Mutating a minibinder against a helix-turn-helix transcriptional regulator

The target is a helix-turn-helix transcriptional regulator from Alphaproteobacteria: MAAYKYVGCGLDNVIIKGVAFVVDDHGKKVVQIPNINGLHRAIASSILNRKSGMKGQELRFLRTEMGMTQAEMATLVHRTPLAISRWERGEQPIAGNAEALIRLHAAEQLGIRIEASVQELSAACVPSANKVEIEIDGSNPRNYRPLAMAA

The starting design is a 94-residue minibinder: MSEEELEEIIREMARAFRRAGRLKELRPYSDEPIGYPVPIPSDEYDRKLDEIDKHMSELLASPELSPEEKRELRRRYISYARQYGGINPSRFFD

Predicted complex (target, then binder):
């Protein structure tokens, strides 16, 4: 199963497995990723359902998927736009209560189901130094899905 | 602004992105996604993107759109830009 590191979303931790290739007019293989908005939805779902805290780059990803400015997000979580900016740049860890609210808001705005109970969500929103890979099943581009919440 | 007026603005934006994207179809060759091709410099393509971004700036500065309408416009912009022109979000989100 072919694996492809997808960097076009601004994240450095996204791997798509099972991608298709096509041969172009010049005879070269090109990775084909149709339905790229469905892919971004699957990436968002992986972040929103992860059992550890999100990174600043992932916060920026979710905010832009929702069409929100930093000031609008600051209003949502009762912080300043500077605080959002510092979180997104990784200069400070994201406050756990703010992260929980952001996940719930993003789930609502993007139409994504959060499977965790409130208690589980609260426990997940803890800063972690570990970088967690986001793995996406790319074998069916009409239905991109996060791989393996099994581990 | 009415929902019909906003939807027409969005359809015009989508058409503009689609026209620009035809200039970049079937680009050679990296492991980059076809859905947003590796850029090859082109004055015409750059001009079309600049026109879209100029219109976007004008719309976001307009008092005729509510904050919620501007938020929807940003969501639609990034959705189309990703499909046809690239993905690095514009400063419209900062």
């Amino acid at each position: 199963m072919a694996a492809y590191k997808y960097v076009g979303c601004g994240l450095d931790n996204v791997i798509i497995k099972g991608v298709a290739f096509v041969v172009d007019d010049h005879g070269k293989k090109v990775v084909q990723i149709p339905n790229i908005n469905g892919l971004h939805r699957a990436i968002a779902s992986s972040i929103l359902n992860r059992k550890s805290g999100m990174k600043g780059q992932e916060l920026r990803f979710l905010r832009t998927e929702m069409g929100m400015t930093q000031a609008e997000m600051a209003t949502l979580v009762h912080r300043t736009p500077l605080a959002i900016s510092r979180w997104e740049r990784g200069e400070q860890p994201i406050a756990g209560n703010a992260e929980a609210l952001i996940r719930l808001h993003a789930a609502e705005q993007l139409g994504i189901r959060i499977e965790a109970s409130v208690q589980e969500l609260s426990a997940a929103c803890v800063p972690s130094a570990n970088k967690v890979e986001i793995e996406i099943d790319g074998s069916n581009p009409r239905n991109y899905r996060p791989l393996a919440m099994a581990a | 602004m009415s929902e019909e007026e906003l939807e027409e603005i969005i359809r015009e934006m989508a058409r503009a992105f689609r026209r620009a994207g035809r200039l970049k179809e079937l680009r050679p060759y990296s492991d980059e996604p076809i859905g947003y091709p590796v850029p090859i410099p082109s004055d015409e393509y750059d001009r079309k993107l600049d026109e879209i971004d100029k219109h976007m700036s004008e719309l976001l500065a307009s008092p005729e759109l509510s904050p919620e309408e501007k938020r929807e416009l940003r969501r639609r912009y990034i959705s189309y830009a990703r499909q046809y022109g690239g993905i690095n979000p514009s400063r419209f989100f900062d």

All structures and binding outcomes here come from computation, and none has been measured in an experiment.

1. R71I is predicted to be beneficial. In the binder's helix 3, R71 lies against target G67, M68 and E72 and forms a salt bridge with E72. Isoleucine gives up that bridge but still rests on G67 and E72, suggesting that compact nonpolar packing suits this spot better than a flexible charged chain. This variant becomes the working design.

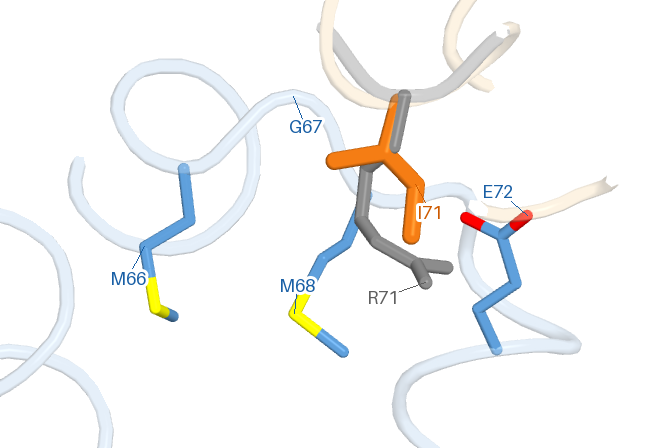
R71I with the old side chain in gray, the new one in orange, and target M66, G67, M68 and E72 in blue. Each close-up shows one of several predicted models, with close polar atoms joined by dashes; the text goes by what most predictions agree on, which may be fewer bonds.

2. R75Q/R82M is predicted to destabilize the complex severely and is dropped. Both arginines belong to helix 3. R75 contacts target M66 and hydrogen-bonds to the Q109 backbone, while binder R82 hydrogen-bonds to target N37, leans on H40 and pairs with E65. Methionine cannot replace those polar interactions, but the variant has no reliable placement on the target, and either mutation could be responsible.

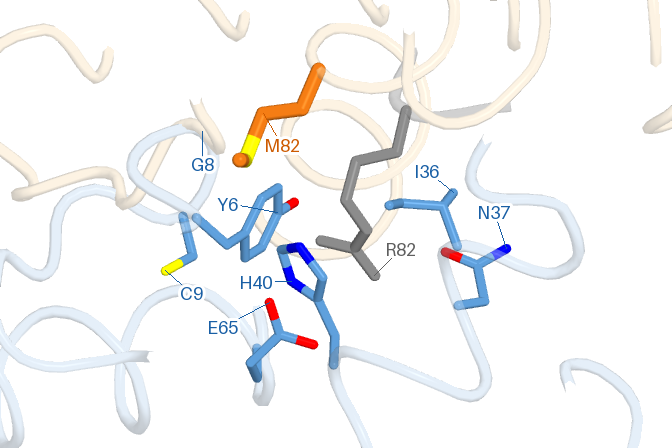
R82M overlaid on the earlier pose, near target I36, N37, H40 and E65.

3. With R74E/R75I, the modelled interaction gets much weaker, so the working design stands. R74, also in helix 3, hydrogen-bonds to the backbone of target G67 and forms a salt bridge with E72. Glutamate would plausibly repel E72, and isoleucine cannot make binder R75's side-chain hydrogen bond. No dependable bound structure emerges to check either idea.

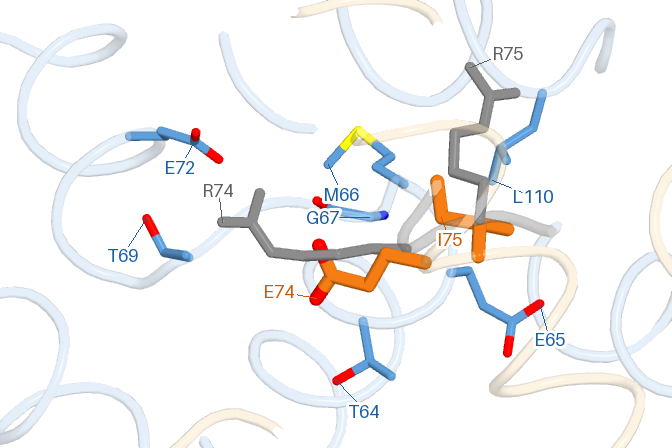
R74E/R75I on the earlier pose, with target M66, G67, T69 and E72.

4. I40E/R82A is expected to reduce affinity sharply and is discarded. Binder I40 is a loop residue without a consistent target contact, whereas alanine at 82 removes the side chain that reaches target N37, H40 and E65. That makes R82A the likelier cause, although the binding mode becomes uncertain and a new charge could also disturb the loop.

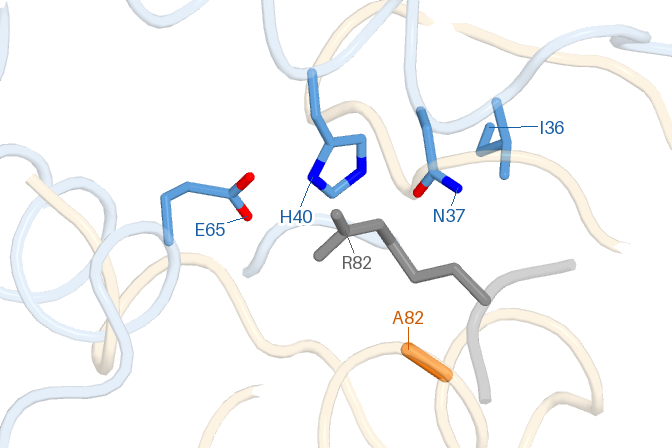
R82A on the earlier pose, facing target I36, N37, H40 and E65.

5. P67V/S79Q is predicted to improve binding. In helix 3, P67 only grazes target E72, while valine settles against it. Further along, glutamine at 79 keeps the backbone hydrogen bond with target N37 and trades serine's other hydrogen bond for packing against that residue. Closer packing at either site could explain the gain, and both mutations join the working design.

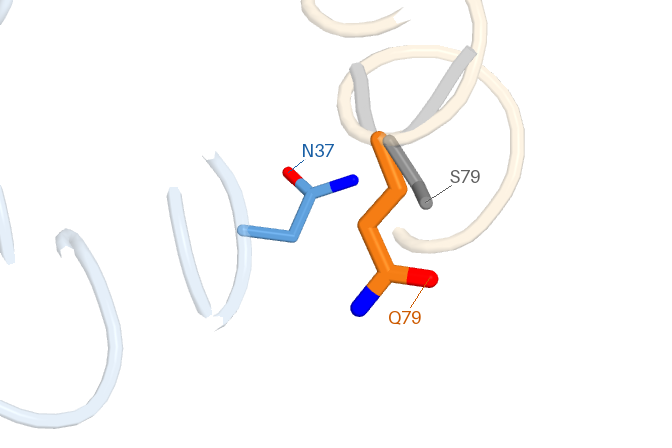
S79Q beside target N37.

6. P37I/I71T is predicted to be strongly deleterious and is not kept. Binder loop position 37 has no lasting target contact before or after. Threonine at 71 gains a hydrogen bond to target E72 but loses isoleucine's packing against M68 and E72, and the binder shifts. This fits a preference for nonpolar bulk at 71, though removing the proline may also loosen the loop.

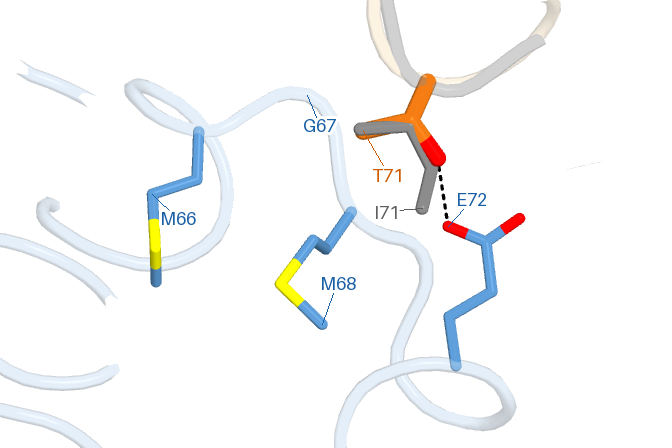
I71T with target M66, G67, M68 and E72.

7. R75Q alone is predicted to impair binding, so arginine stays. Glutamine still lies against target M66, but the binder repositions, hinting that arginine's length or charge helps set its orientation. The loss is smaller than in variant 2, which suggests that R82M contributed there, although the working design has since changed.

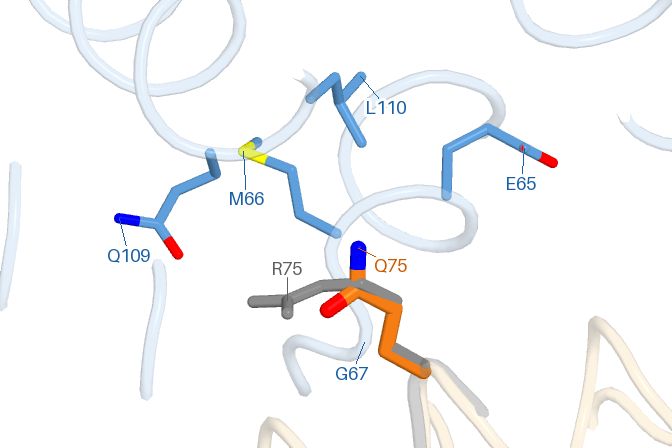
R75Q among target E65, M66, G67, Q109 and L110.

8. P33G/D94Q is predicted to be neutral and is not adopted. Binder loop residue P33 rests on target Y4, while glycine only brushes Y4, V30 and V31. At the binder's C-terminus, D94 forms salt bridges with target R60 and R63, while glutamine merely skims T69 and Q70 in a shifted pose. The contacts do not explain why these losses are tolerated.

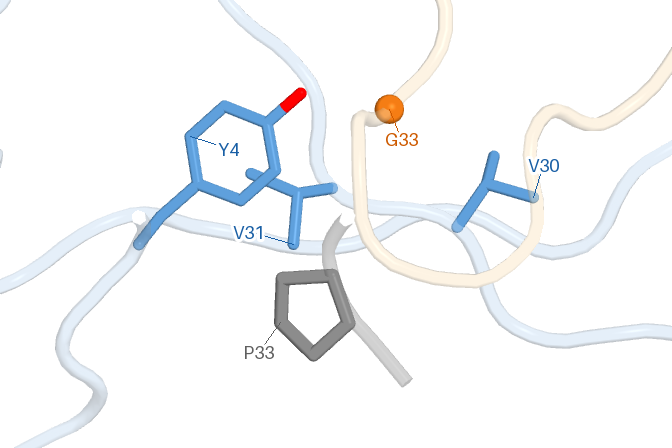
P33G with the old binder overlaid on the new pose, near target Y4, V30 and V31.

9. The modelled interaction gets stronger with P33N/S90T, and both loop mutations enter the working design. Asparagine at 33 loses proline's contact with target Y4. Threonine at 90 comes just within reach of target R60, where serine had no regular partner. These contacts do not account for the gain, and neither mutation can be credited alone.

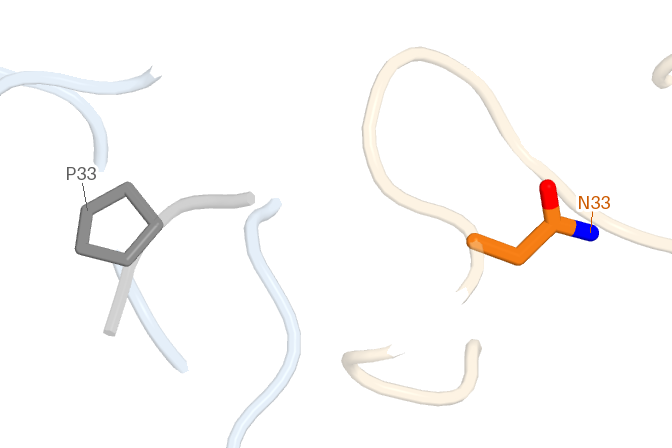
P33N with the old binder overlaid on the new pose.

10. Y36F/R74L is predicted to impair binding severely and is rejected. Binder loop residue Y36 sits against target Y6, and phenylalanine keeps its ring but lacks the hydroxyl. Leucine at 74 can supply neither the hydrogen bond to target G67 nor the salt bridge with E72. That looks like the larger loss, but the variant cannot be placed with confidence.

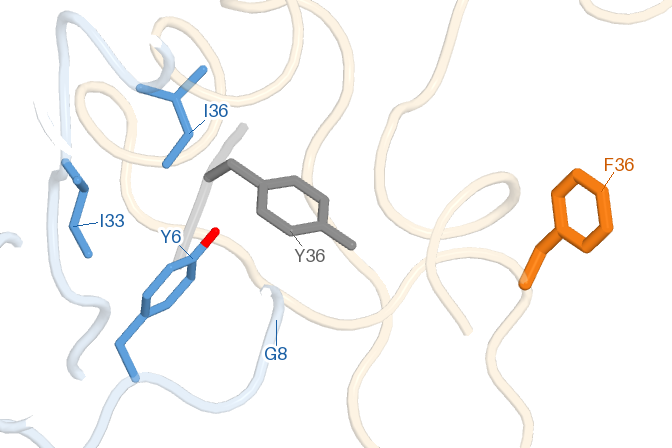
Y36F on the earlier pose, with target Y6, G8, I33 and I36.

11. R74E/F93Y is expected to reduce affinity greatly, leaving the working design as it is. F93, in the binder's tail, makes a backbone hydrogen bond with target R63 and lies against T64 and G67. Tyrosine's hydroxyl might crowd that site, but the charge reversal near target E72, shared with variant 3, is the more obvious suspect. Again no clear binding mode emerges.

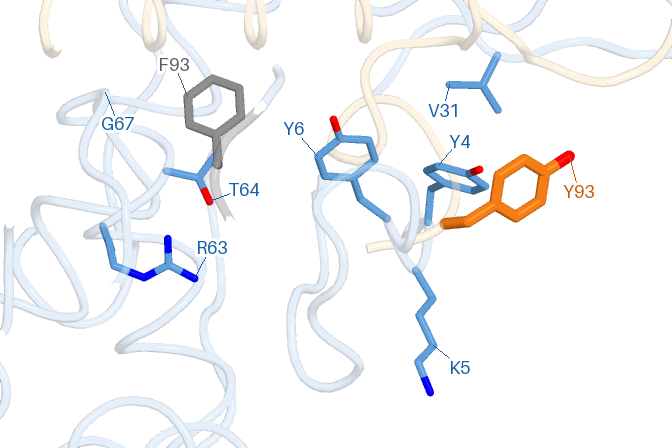
F93Y on the earlier pose, near target Y6, R63, T64 and G67.

12. R75E is predicted to be highly deleterious and is dropped. Arginine contacts target M66, whereas the glutamate variant has no trustworthy pose. With neutral glutamine unfavorable and acidic glutamate much more so, positive charge appears to matter here, perhaps because target E65 is nearby.

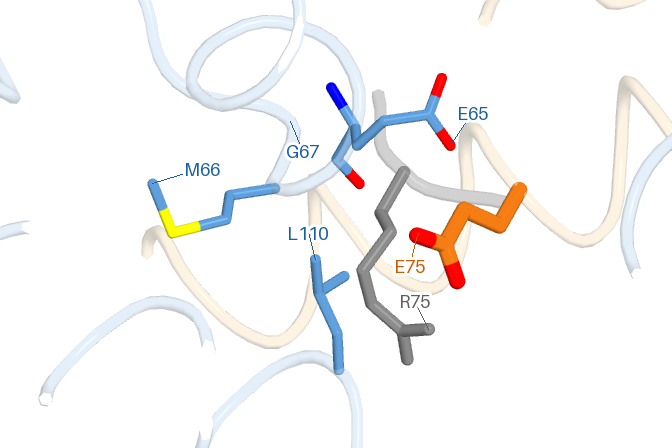
R75E on the earlier pose, beside target E65, M66, G67 and L110.

13. I34D/V67P leaves predicted binding about the same and is not carried forward. Binder loop residue I34 makes a backbone hydrogen bond with target Y4 and touches V31, while aspartate only grazes V7 and G8. Restoring proline at 67 loosens the contact with target E72. Unless the mutations offset each other, neither set of contacts seems essential.

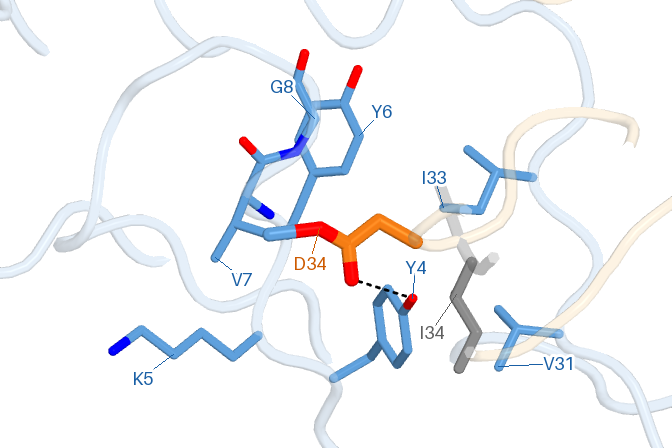
I34D with target Y4, V7, G8 and V31.

14. For I34V/R74A, the modelled interaction gets far weaker, and neither mutation is kept. Valine shortens binder residue 34 by just one carbon, whereas alanine removes R74's reach to target G67, T69 and E72. The new contacts are unresolved, but since variant 13 tolerates a harsher change at 34, R74A is the probable cause.

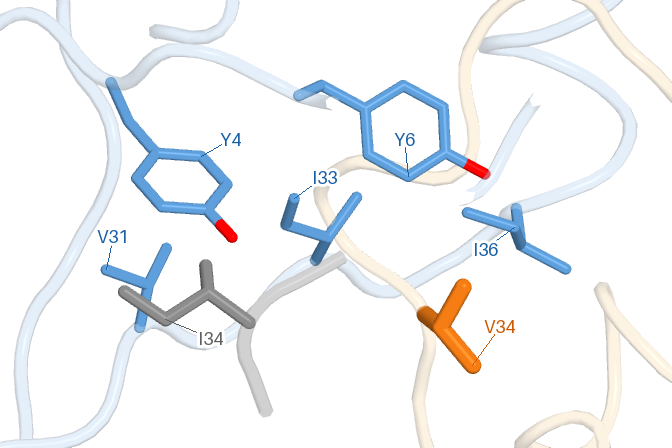
I34V on the earlier pose, among target Y4, Y6, V31, I33 and I36.

15. I34M/G35K is predicted to be neutral, so the working design is unchanged. Methionine loses I34's contacts with target Y4 and V31, lysine loses glycine's faint touch on target Y4, and the binder moves. This again suggests that this stretch of loop contributes little.

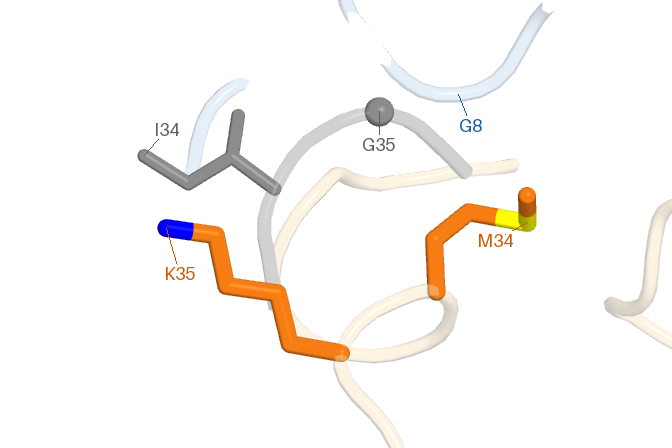
I34M/G35K near target G8, with the old binder overlaid on the new pose.

16. R82L is predicted to destabilize the complex drastically and is discarded. Binder R82 lies against target I36 and H40, hydrogen-bonds to N37 and H40, and forms a salt bridge with E65. With leucine, no convincing bound arrangement remains. This single mutation isolates position 82 and suggests that hydrophobic bulk cannot replace arginine's reach, charge and hydrogen bonds.

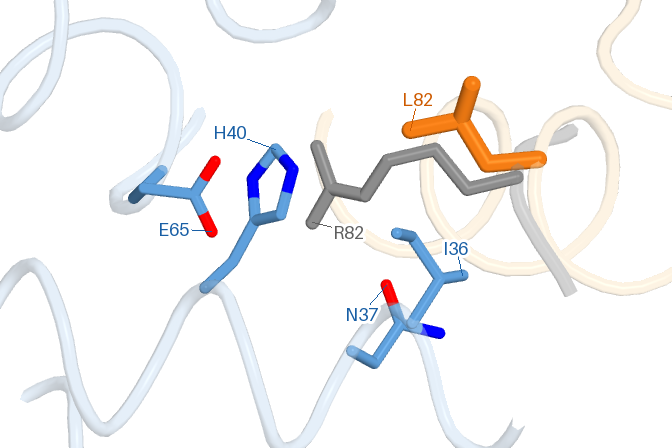
R82L on the earlier pose, facing target I36, N37, H40 and E65.

17. F92M is expected to reduce affinity and is not kept. In the binder's tail, F92 only brushes target T69. Methionine makes no stable contact, though binder T90 now rests on target T64. Such small changes do not explain the loss, but the aromatic ring may help shape the tail.

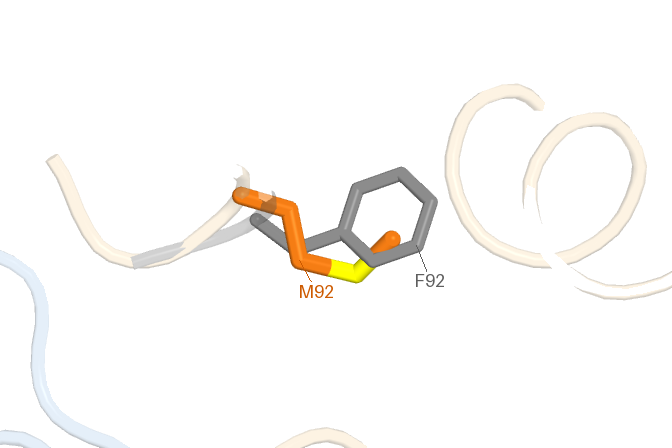
F92M in close-up.

The best design overall is variant 9, which carries P33N/P67V/R71I/S79Q/S90T and is predicted to bind far better than the start: MSEEELEEIIREMARAFRRAGRLKELRPYSDENIGYPVPIPSDEYDRKLDEIDKHMSELLASPELSVEEKIELRRRYIQYARQYGGINPTRFFD

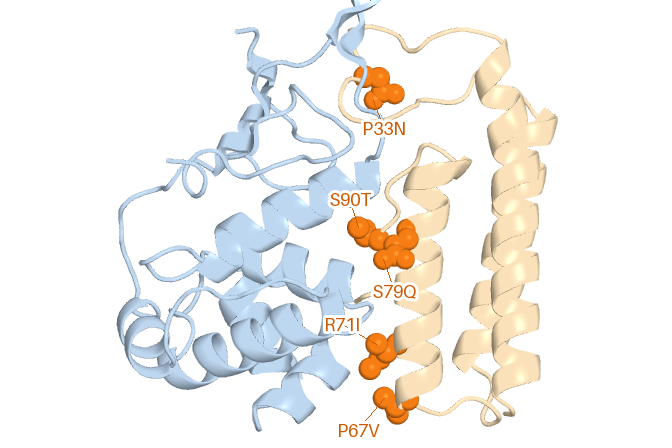
The final complex, with the target in pale blue, the binder in pale orange, and side chains that differ from the start as orange spheres.

For this target, the predictions favor an interface built on the binder's helix 3. They call for arginine at 82, facing target N37, H40 and E65, and arginine at 75, beside target M66. Arginine at 74, which meets target G67 and E72, also looks important, although it is only ever mutated alongside another residue. Isoleucine is preferred over arginine at 71, against target G67, M68 and E72. Binder V67 and Q79 are favored as a pair, as are N33 and T90.

In the binder's loops, the predictions favor phenylalanine over methionine at 92. The aromatic Y36 and F93 both contact the target, but neither is tested alone, while positions 33 to 35 and 94 appear tolerant. The changes to avoid, by these predictions, are replacing any of the three arginines with a neutral residue and putting negative charge at binder 74 or 75, near the target's E72 and E65.